Interviewer: The target is conserved oligomeric Golgi complex subunit 8 from Caenorhabditis: MDSDLNFQSRDDIRNMGLEEMRRQKILLASELKAIDAQISDLAFNNYGTYADAGRATHDCSKTFGEMRDKTVNLSDQAEELTTAFQEFRAKAKKISDEQELVRKALDNSNPLWELLTLPSRMNICVRAGYYDLAYTLTNYGMQLQQQTQLYKNPLIKKVADHLVEARAYLLEELFNNQSTENCCSST

The starting design is a 65-residue minibinder: SKNMRILMKMKKAVKKIASLLDEIDIKIDEIEAIPTDEGFDELEELLEEIKELAAEIMEEYAKLS

Modelled complex:
């Protein structure tokens, strides 16, 4: 699809997830500081005593209303921070899992540069008449095609398809060589 | 008084959340450098504790008359 988009996607996920968490944390810290100051103001002005007696001054009622708004906002900001974290974690895990599958498959099969040489090595075997070895290399191509996570990689796809394309020819060559084994060599 | 006890309980919860935000700063920096499942789990625990304390503040606020 887009190799540039793939690099951009990793940077965007890291920046968007971590920066959003940092931004939400800063907002939450600011609201906490405001709430703490308002709690102290209410306690200093003896609001608890006036509210218990059913008497609240206009200034105390205003502070009480502002604190209510900030407390609701605090809960909302805590939920937004949690949401930002959950989204970041899910994206990071998905990317990490995909990269681990690719790395494990490359380690188990061959180094990447050796994978790139497989079509050339198959062609050398064919030109030298080693059709059974060339056919064995096409079996590896078949395995790559069956591993859908690996086959999504355009480089792996090219190698696997190239190896598999030779399969019918090599099978026919192996059969023809067997057919002429006992005959007098008319060729 | 009842309302003063409520305000002091709210203040205690606010101070606890502030402390947890400091821990979250440290954990975010650690995750940025080396993301691990253990680091993500620890950050999630801090976030859950903050959400519990925020709910406690709202419950105590609702008791103010």
């Amino acid at each position: 699809m887009d190799s540039d988009l793939n690099f951009q996607s990793r940077d965007d996920i890291r920046n968007m997830g971590l920066e959003e968490m940092r931004r939400q944390k800063i907002l939450l810290a600011s609201e906490l500081k405001a709430i703490d100051a308002q709690i102290s103001d209410l306690a200093f002005n003896n609001y608890g005593t006036y509210a218990d007696a059913g008497r609240a001054t206009h200034d105390c009622s205003k502070t009480f209303g502002e604190m209510r708004d900030k407390t609701v906002n605090l809960s909302d900001q805590a939920e937004e921070l949690t949401t930002a974290f959950q989204e970041f974690r899910a994206k990071a895990k998905k990317i990490s899992d995909e990269q681990e599958l690719v790395r494990k498959a490359l380690d188990n099969s061959n180094p990447l540069w050796e994978l790139l040489t497989l079509p050339s090595r198959m062609n050398i075997c064919v030109r030298a008449g080693y059709y059974d070895l060339a056919y064995t290399l096409t079996n590896y191509g078949m395995q790559l095609q069956q591993q859908t996570q690996l086959y999504k990689n355009p480089l792996i796809k090219k190698v696997a398809d190239h190896l598999v394309e030779a399969r019918a020819y090599l099978l026919e060559e192996l059969f023809n060589n067997q057919s002429t084994e006992n005959c007098c060599s008319s060729t | 008084s009842k309302n003063m006890r409520i305000l002091m309980k709210m203040k205690k919860a606010v101070k606890k959340i502030a402390s947890l935000l400091d821990e979250i700063d440290i954990k975010i920096d650690e995750i940025e450098a080396i993301p691990t499942d253990e680091g993500f789990d620890e950050l999630e625990e801090l976030l859950e504790e903050i959400k519990e304390l925020a709910a406690e503040i709202m419950e105590e606020y609702a008791k103010l008359s």

Where do they meet?

Designer: The binder's two helices lie against target helices, covering nonpolar residues such as L32, I39, F64 and F85 and pairing with charged ones such as R22, D36 and R89. All structures and outcomes here are computed, not measured, so real binding may differ.

Interviewer: How do L7M and K51S together change binding in the first trial?

Designer: They sharply erode predicted binding. Binder L7 rests on target I39 and L42, and K51 on target T82. The variant has no reliable placement, and neither substitution can be singled out.

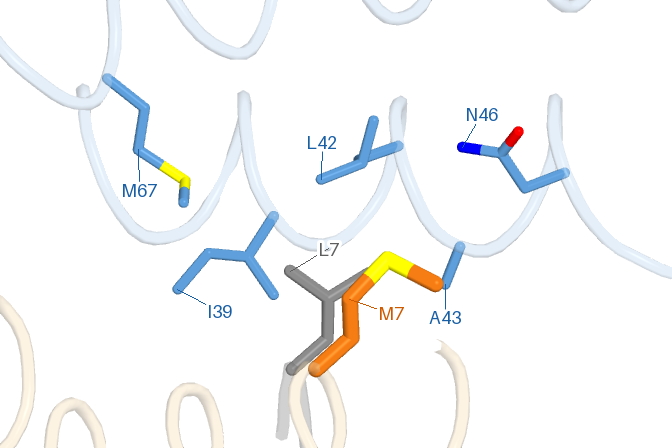
L7M near target I39, L42 and A43, with the old side chain gray, the new one orange and target residues blue. Throughout, dashed lines are the polar contacts of just the one model drawn; the discussion ignores those that don't recur across predictions.

Interviewer: Would K51Y alone be a step backward?

Designer: Yes, predicted binding worsens. An aromatic ring may fit poorly where the flexible lysine meets target T82, though the binder's position becomes too uncertain to tell.

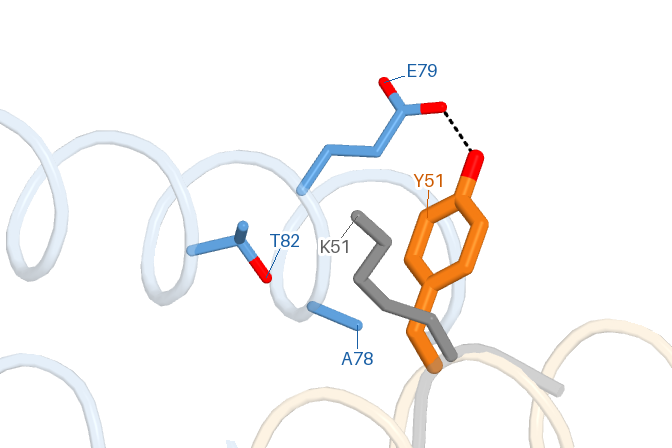
K51Y near target A78, E79 and T82.

Interviewer: Does F40L improve recognition of the target?

Designer: Yes, predicted recognition improves. On the second helix, leucine keeps phenylalanine's contacts with target F85, F88 and R89, while binder S1 loses its hydrogen bond to target D52. The smaller side chain may fit more comfortably, but the contacts don't explain the gain. F40L is carried forward.

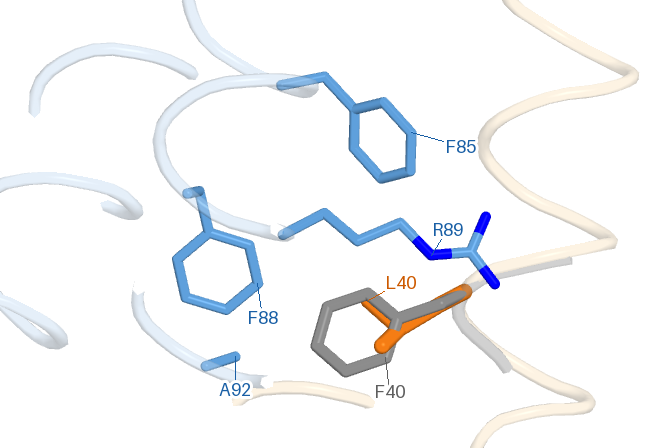
F40L near target F85, F88 and R89.

Interviewer: What does M10I do to the best design so far?

Designer: It weakens predicted binding. Both side chains touch target I39 and M67, but binder L7 loses target I39 and V14 loses target D36, although L21 gains target L32. Branching close to the backbone may unsettle the first helix's packing.

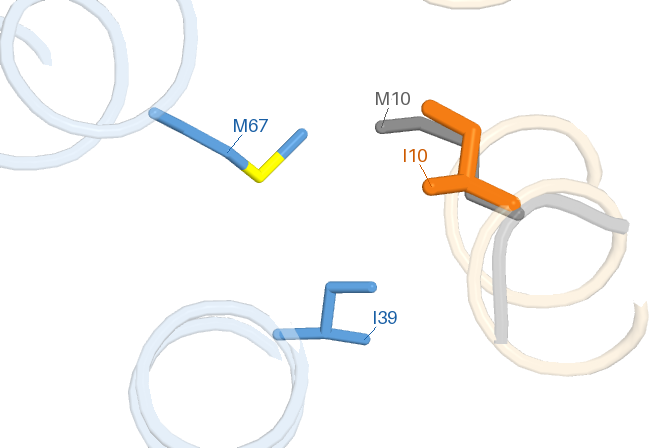
M10I near target I39 and M67.

Interviewer: Would A54F with Y61Q be a setback?

Designer: Yes, a large one in the prediction. F54 reaches target L28, L32, L74, S75 and A78, where alanine only grazes the surface. Q61 keeps target R68 but gives up tyrosine's packing on F64 and M67, and its hydrogen bond shifts from the backbone of F64 to that of M67. Crowding at 54 or lost aromatic packing could be responsible.

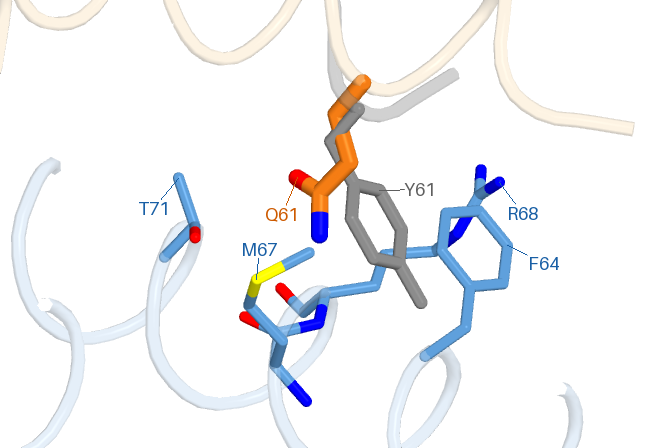
Y61Q near target F64, M67, R68 and T71.

Interviewer: Does N3Y give better recognition?

Designer: Yes, recognition is predicted to improve. Near the start of the first helix, asparagine touches target Y47. Tyrosine packs against target F64 and hydrogen-bonds to the backbone of target L42, plausibly because it offers both a ring and a polar tip. N3Y joins F40L in the best design so far.

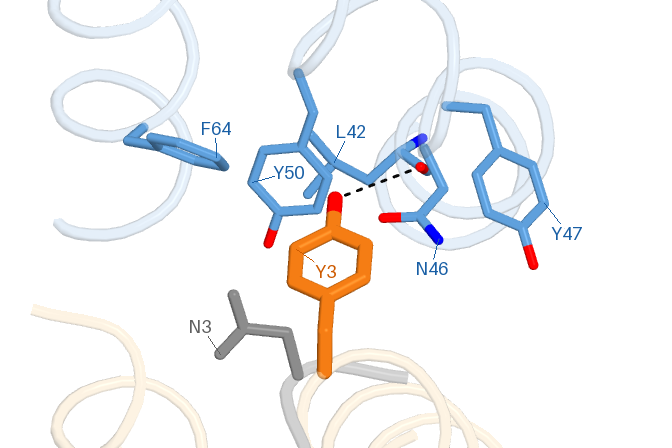
N3Y near target L42, Y47 and F64.

Interviewer: How does D41Y affect binding?

Designer: Predicted binding falls steeply. Binder D41 forms a salt bridge with target R89, whereas tyrosine only brushes target F85. Losing that charge pair is the likely cost.

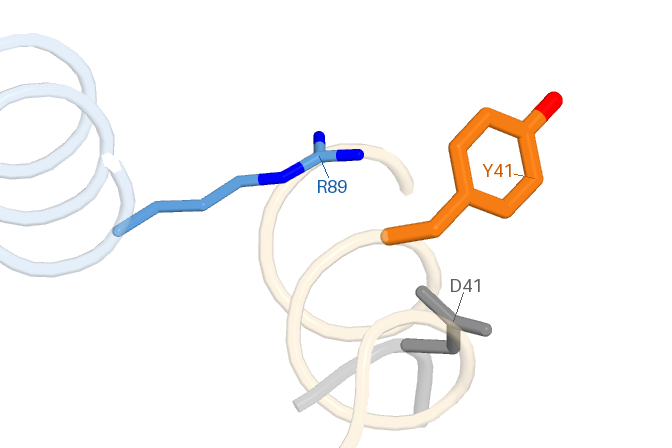
D41Y near target R89.

Interviewer: Would L7V with K51A set the binder back?

Designer: No, the prediction is more like standing still. V7 keeps target A43 but loses I39 and L42. A51 gives up lysine's packing on target A78, E79 and T82 and its salt bridge to E79. Those contacts appear dispensable, so the earlier setbacks at these positions may owe more to the incoming residues. Neither substitution is kept.

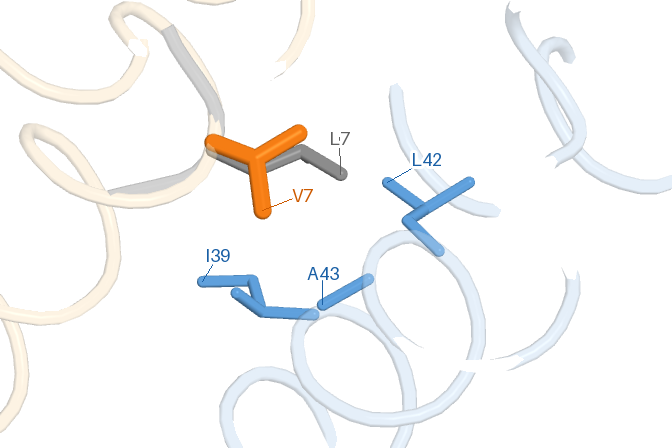
L7V near target I39, L42 and A43.

Interviewer: Do L47G and Y61E improve recognition?

Designer: Yes, predicted recognition improves. G47 gives up leucine's packing on target L81 and F85. E61 loses target F64, still touches M67, R68 and T71, and gains a salt bridge to R68. Elsewhere, binder I24 reaches target F85 as L40 and E44 leave it, and binder D37 gains a backbone hydrogen bond with target R89. The charge pair or the repacking could help, but this trial cannot separate them. Both substitutions are carried forward.

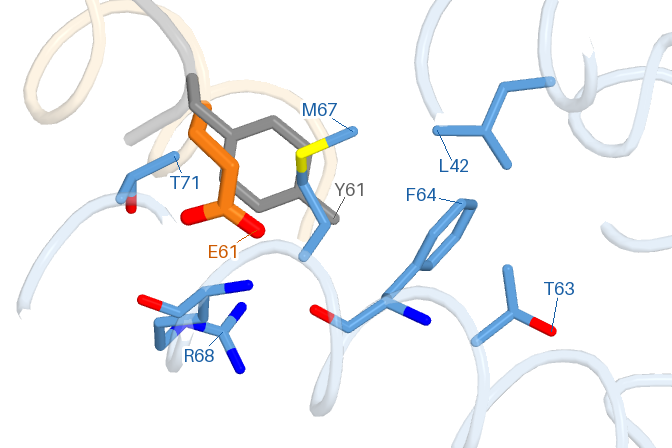
Y61E near target F64, M67, R68 and T71.

Interviewer: What does K11R change?

Designer: It leaves predicted binding about as is. Arginine keeps lysine's salt bridge to target D36 and hydrogen bond to S40, though not its packing on D36 and I39. Either positive side chain seems to serve, and lysine stays.

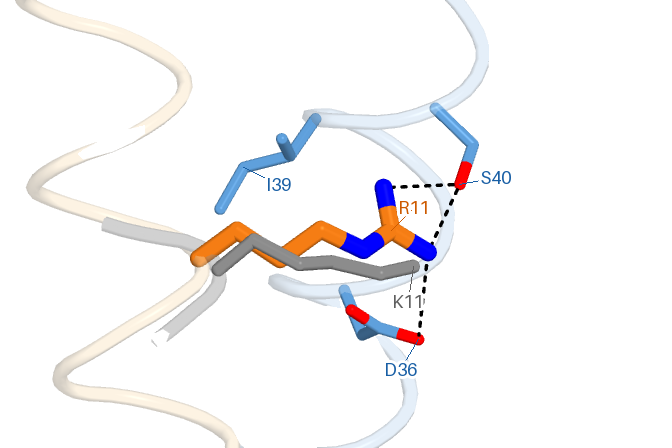
K11R near target D36, I39 and S40.

Interviewer: Would I28R be a step backward?

Designer: Yes, predicted binding is far worse. Binder I28 lies against target M21 and R22, and with arginine the model cannot settle on an arrangement. A positive charge beside R22 is probably unwelcome.

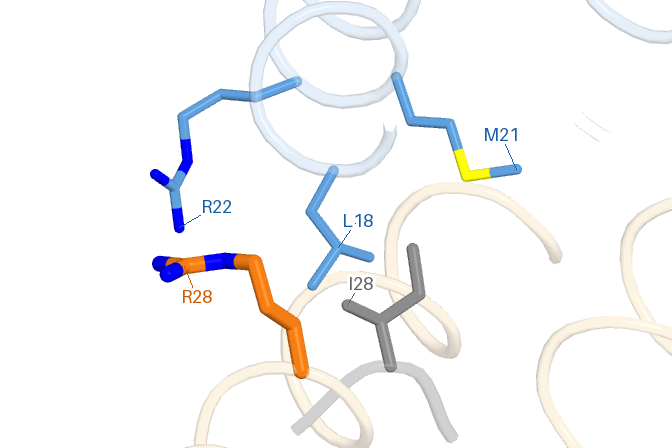
I28R near target L18, M21 and R22.

Interviewer: Do V14D and A33D help recognition?

Designer: No, predicted recognition worsens greatly, leaving no dependable docking. Binder V14 sits on target L32 and D36, while A33 has no consistent partner. Burying an acid beside D36 is the likelier problem, although neither substitution is tested alone.

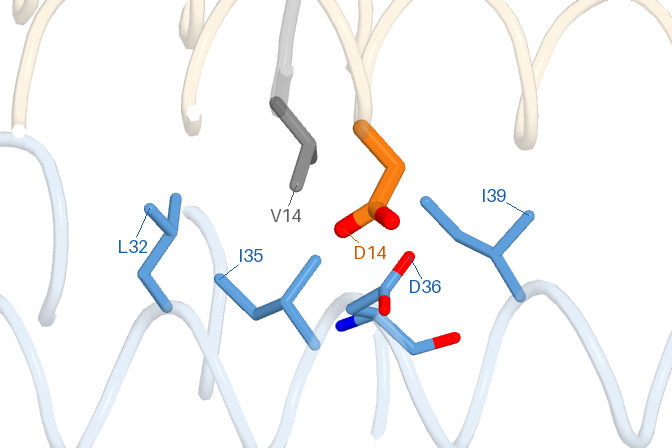
V14D near target L32, I35, D36 and I39, with the variant laid onto the earlier design's pose.

Interviewer: How does I17K change binding?

Designer: It badly erodes predicted binding. Isoleucine contacts target L32. Lysine touches both L32 and F64, but the binder shifts, and its Y3 loses the hydrogen bond to target L42. This nonpolar patch probably accommodates a charge poorly.

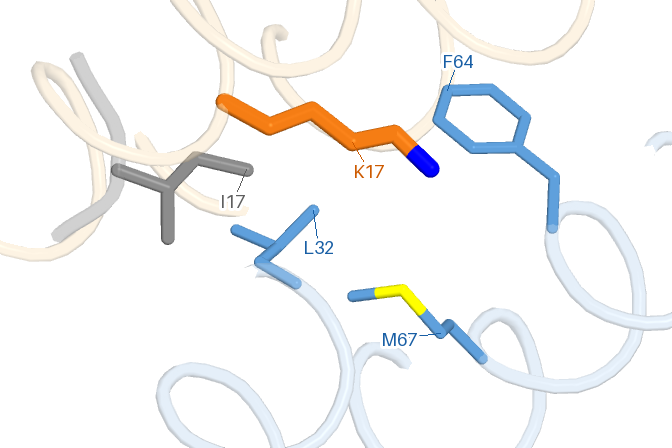
I17K near target L32, F64 and M67, with the old binder laid onto the new pose.

Interviewer: Would I28L cost anything?

Designer: Predicted binding hardly moves. Leucine covers target M21 and R22 as isoleucine does, although binder L43 loses M21. Set beside I28R, this suggests that nonpolar character matters more than exact shape. Isoleucine stays.

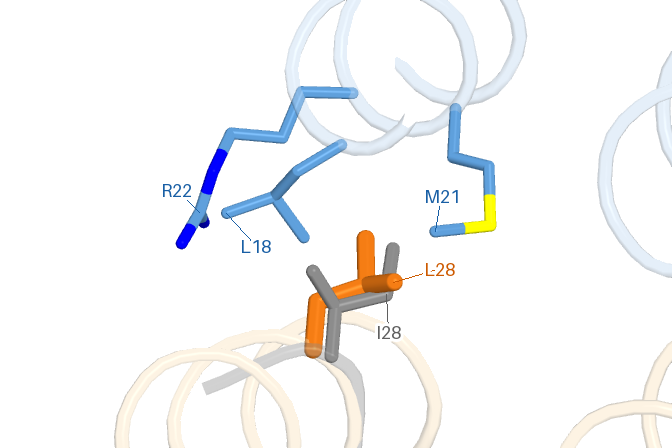
I28L near target L18, M21 and R22.

Interviewer: Does A18S improve recognition?

Designer: No, predicted recognition is essentially unaffected. Both small side chains only skim target L32, so the hydroxyl seems to have little to gain or disturb. It isn't kept.

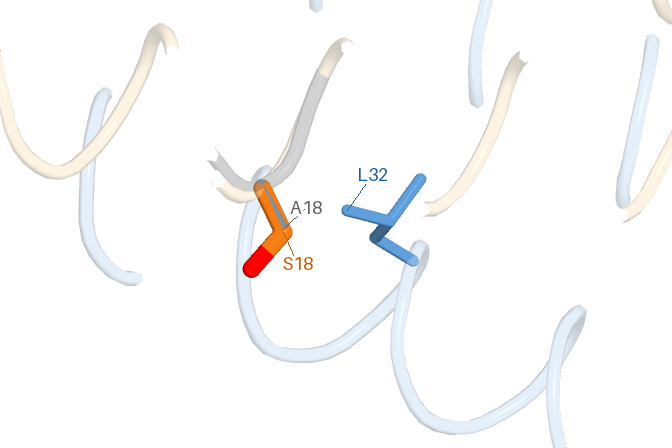
A18S near target L32, with the old binder laid onto the new pose.

Interviewer: What does A13K do to binding?

Designer: Very little, by prediction. Neither residue makes lasting contact with the target, which probably explains the tolerance, even though binder D37 loses its bonds to target R89. Alanine stays.

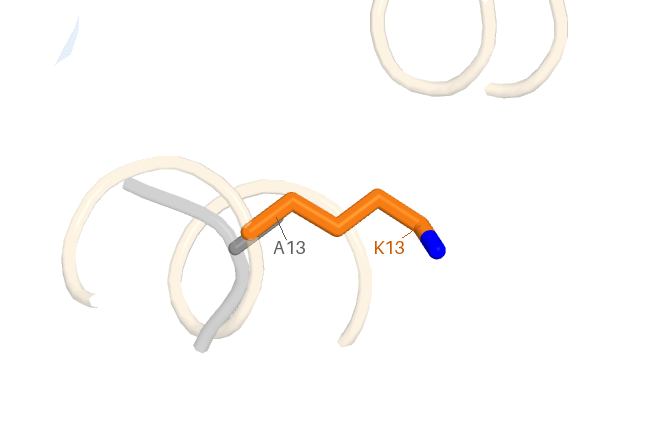
A13K, with no target residue close enough to be drawn.

Interviewer: Would Y3N with I28L be a step backward?

Designer: No, predicted binding holds about level. N3 loses tyrosine's hydrogen bond to target L42 and its packing on L42, Y47, G48 and F64. L28 keeps target M21 and R22 and adds L18. Since I28L alone is neutral, tyrosine may matter less once G47 and E61 are in the binder. Neither substitution is kept.

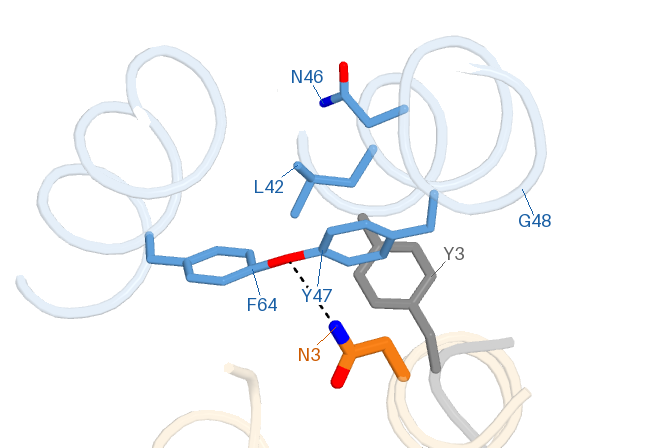
Y3N near target L42, Y47, G48 and F64.

Interviewer: Which design is best overall?

Designer: The one carrying N3Y, F40L, L47G and Y61E, with a confidently modelled interface and far better predicted binding than the start: SKYMRILMKMKKAVKKIASLLDEIDIKIDEIEAIPTDEGLDELEELGEEIKELAAEIMEEEAKLS

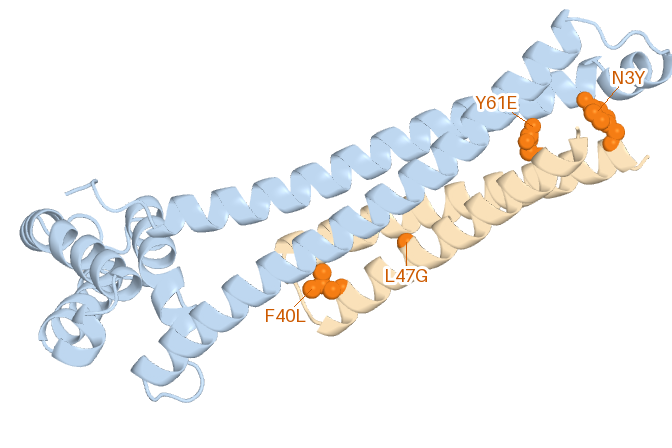
The final complex, with the target pale blue, the binder pale orange and side chains that differ from the start as orange spheres.

Interviewer: What does this target want from a binder?

Designer: The predictions favor nonpolar side chains along the first helix: methionine over isoleucine at 10, V14 and I17 against target L32, and isoleucine or leucine at 28 against target M21 and R22. On the second helix, they prefer leucine to phenylalanine at 40, beside target F88.

They also favor complementary charges: D41 for target R89, lysine or arginine at 11 for target D36, and E61 for target R68, though its benefit appears only together with G47. Tyrosine at 3 helps in one setting and seems optional in another, while binder positions 13 and 18 tolerate the substitutions tried.

They disfavor positive charge at binder 17 or 28, probably an acid at 14, and tyrosine at 41 or 51. Reaching more of the target does not by itself improve predicted binding.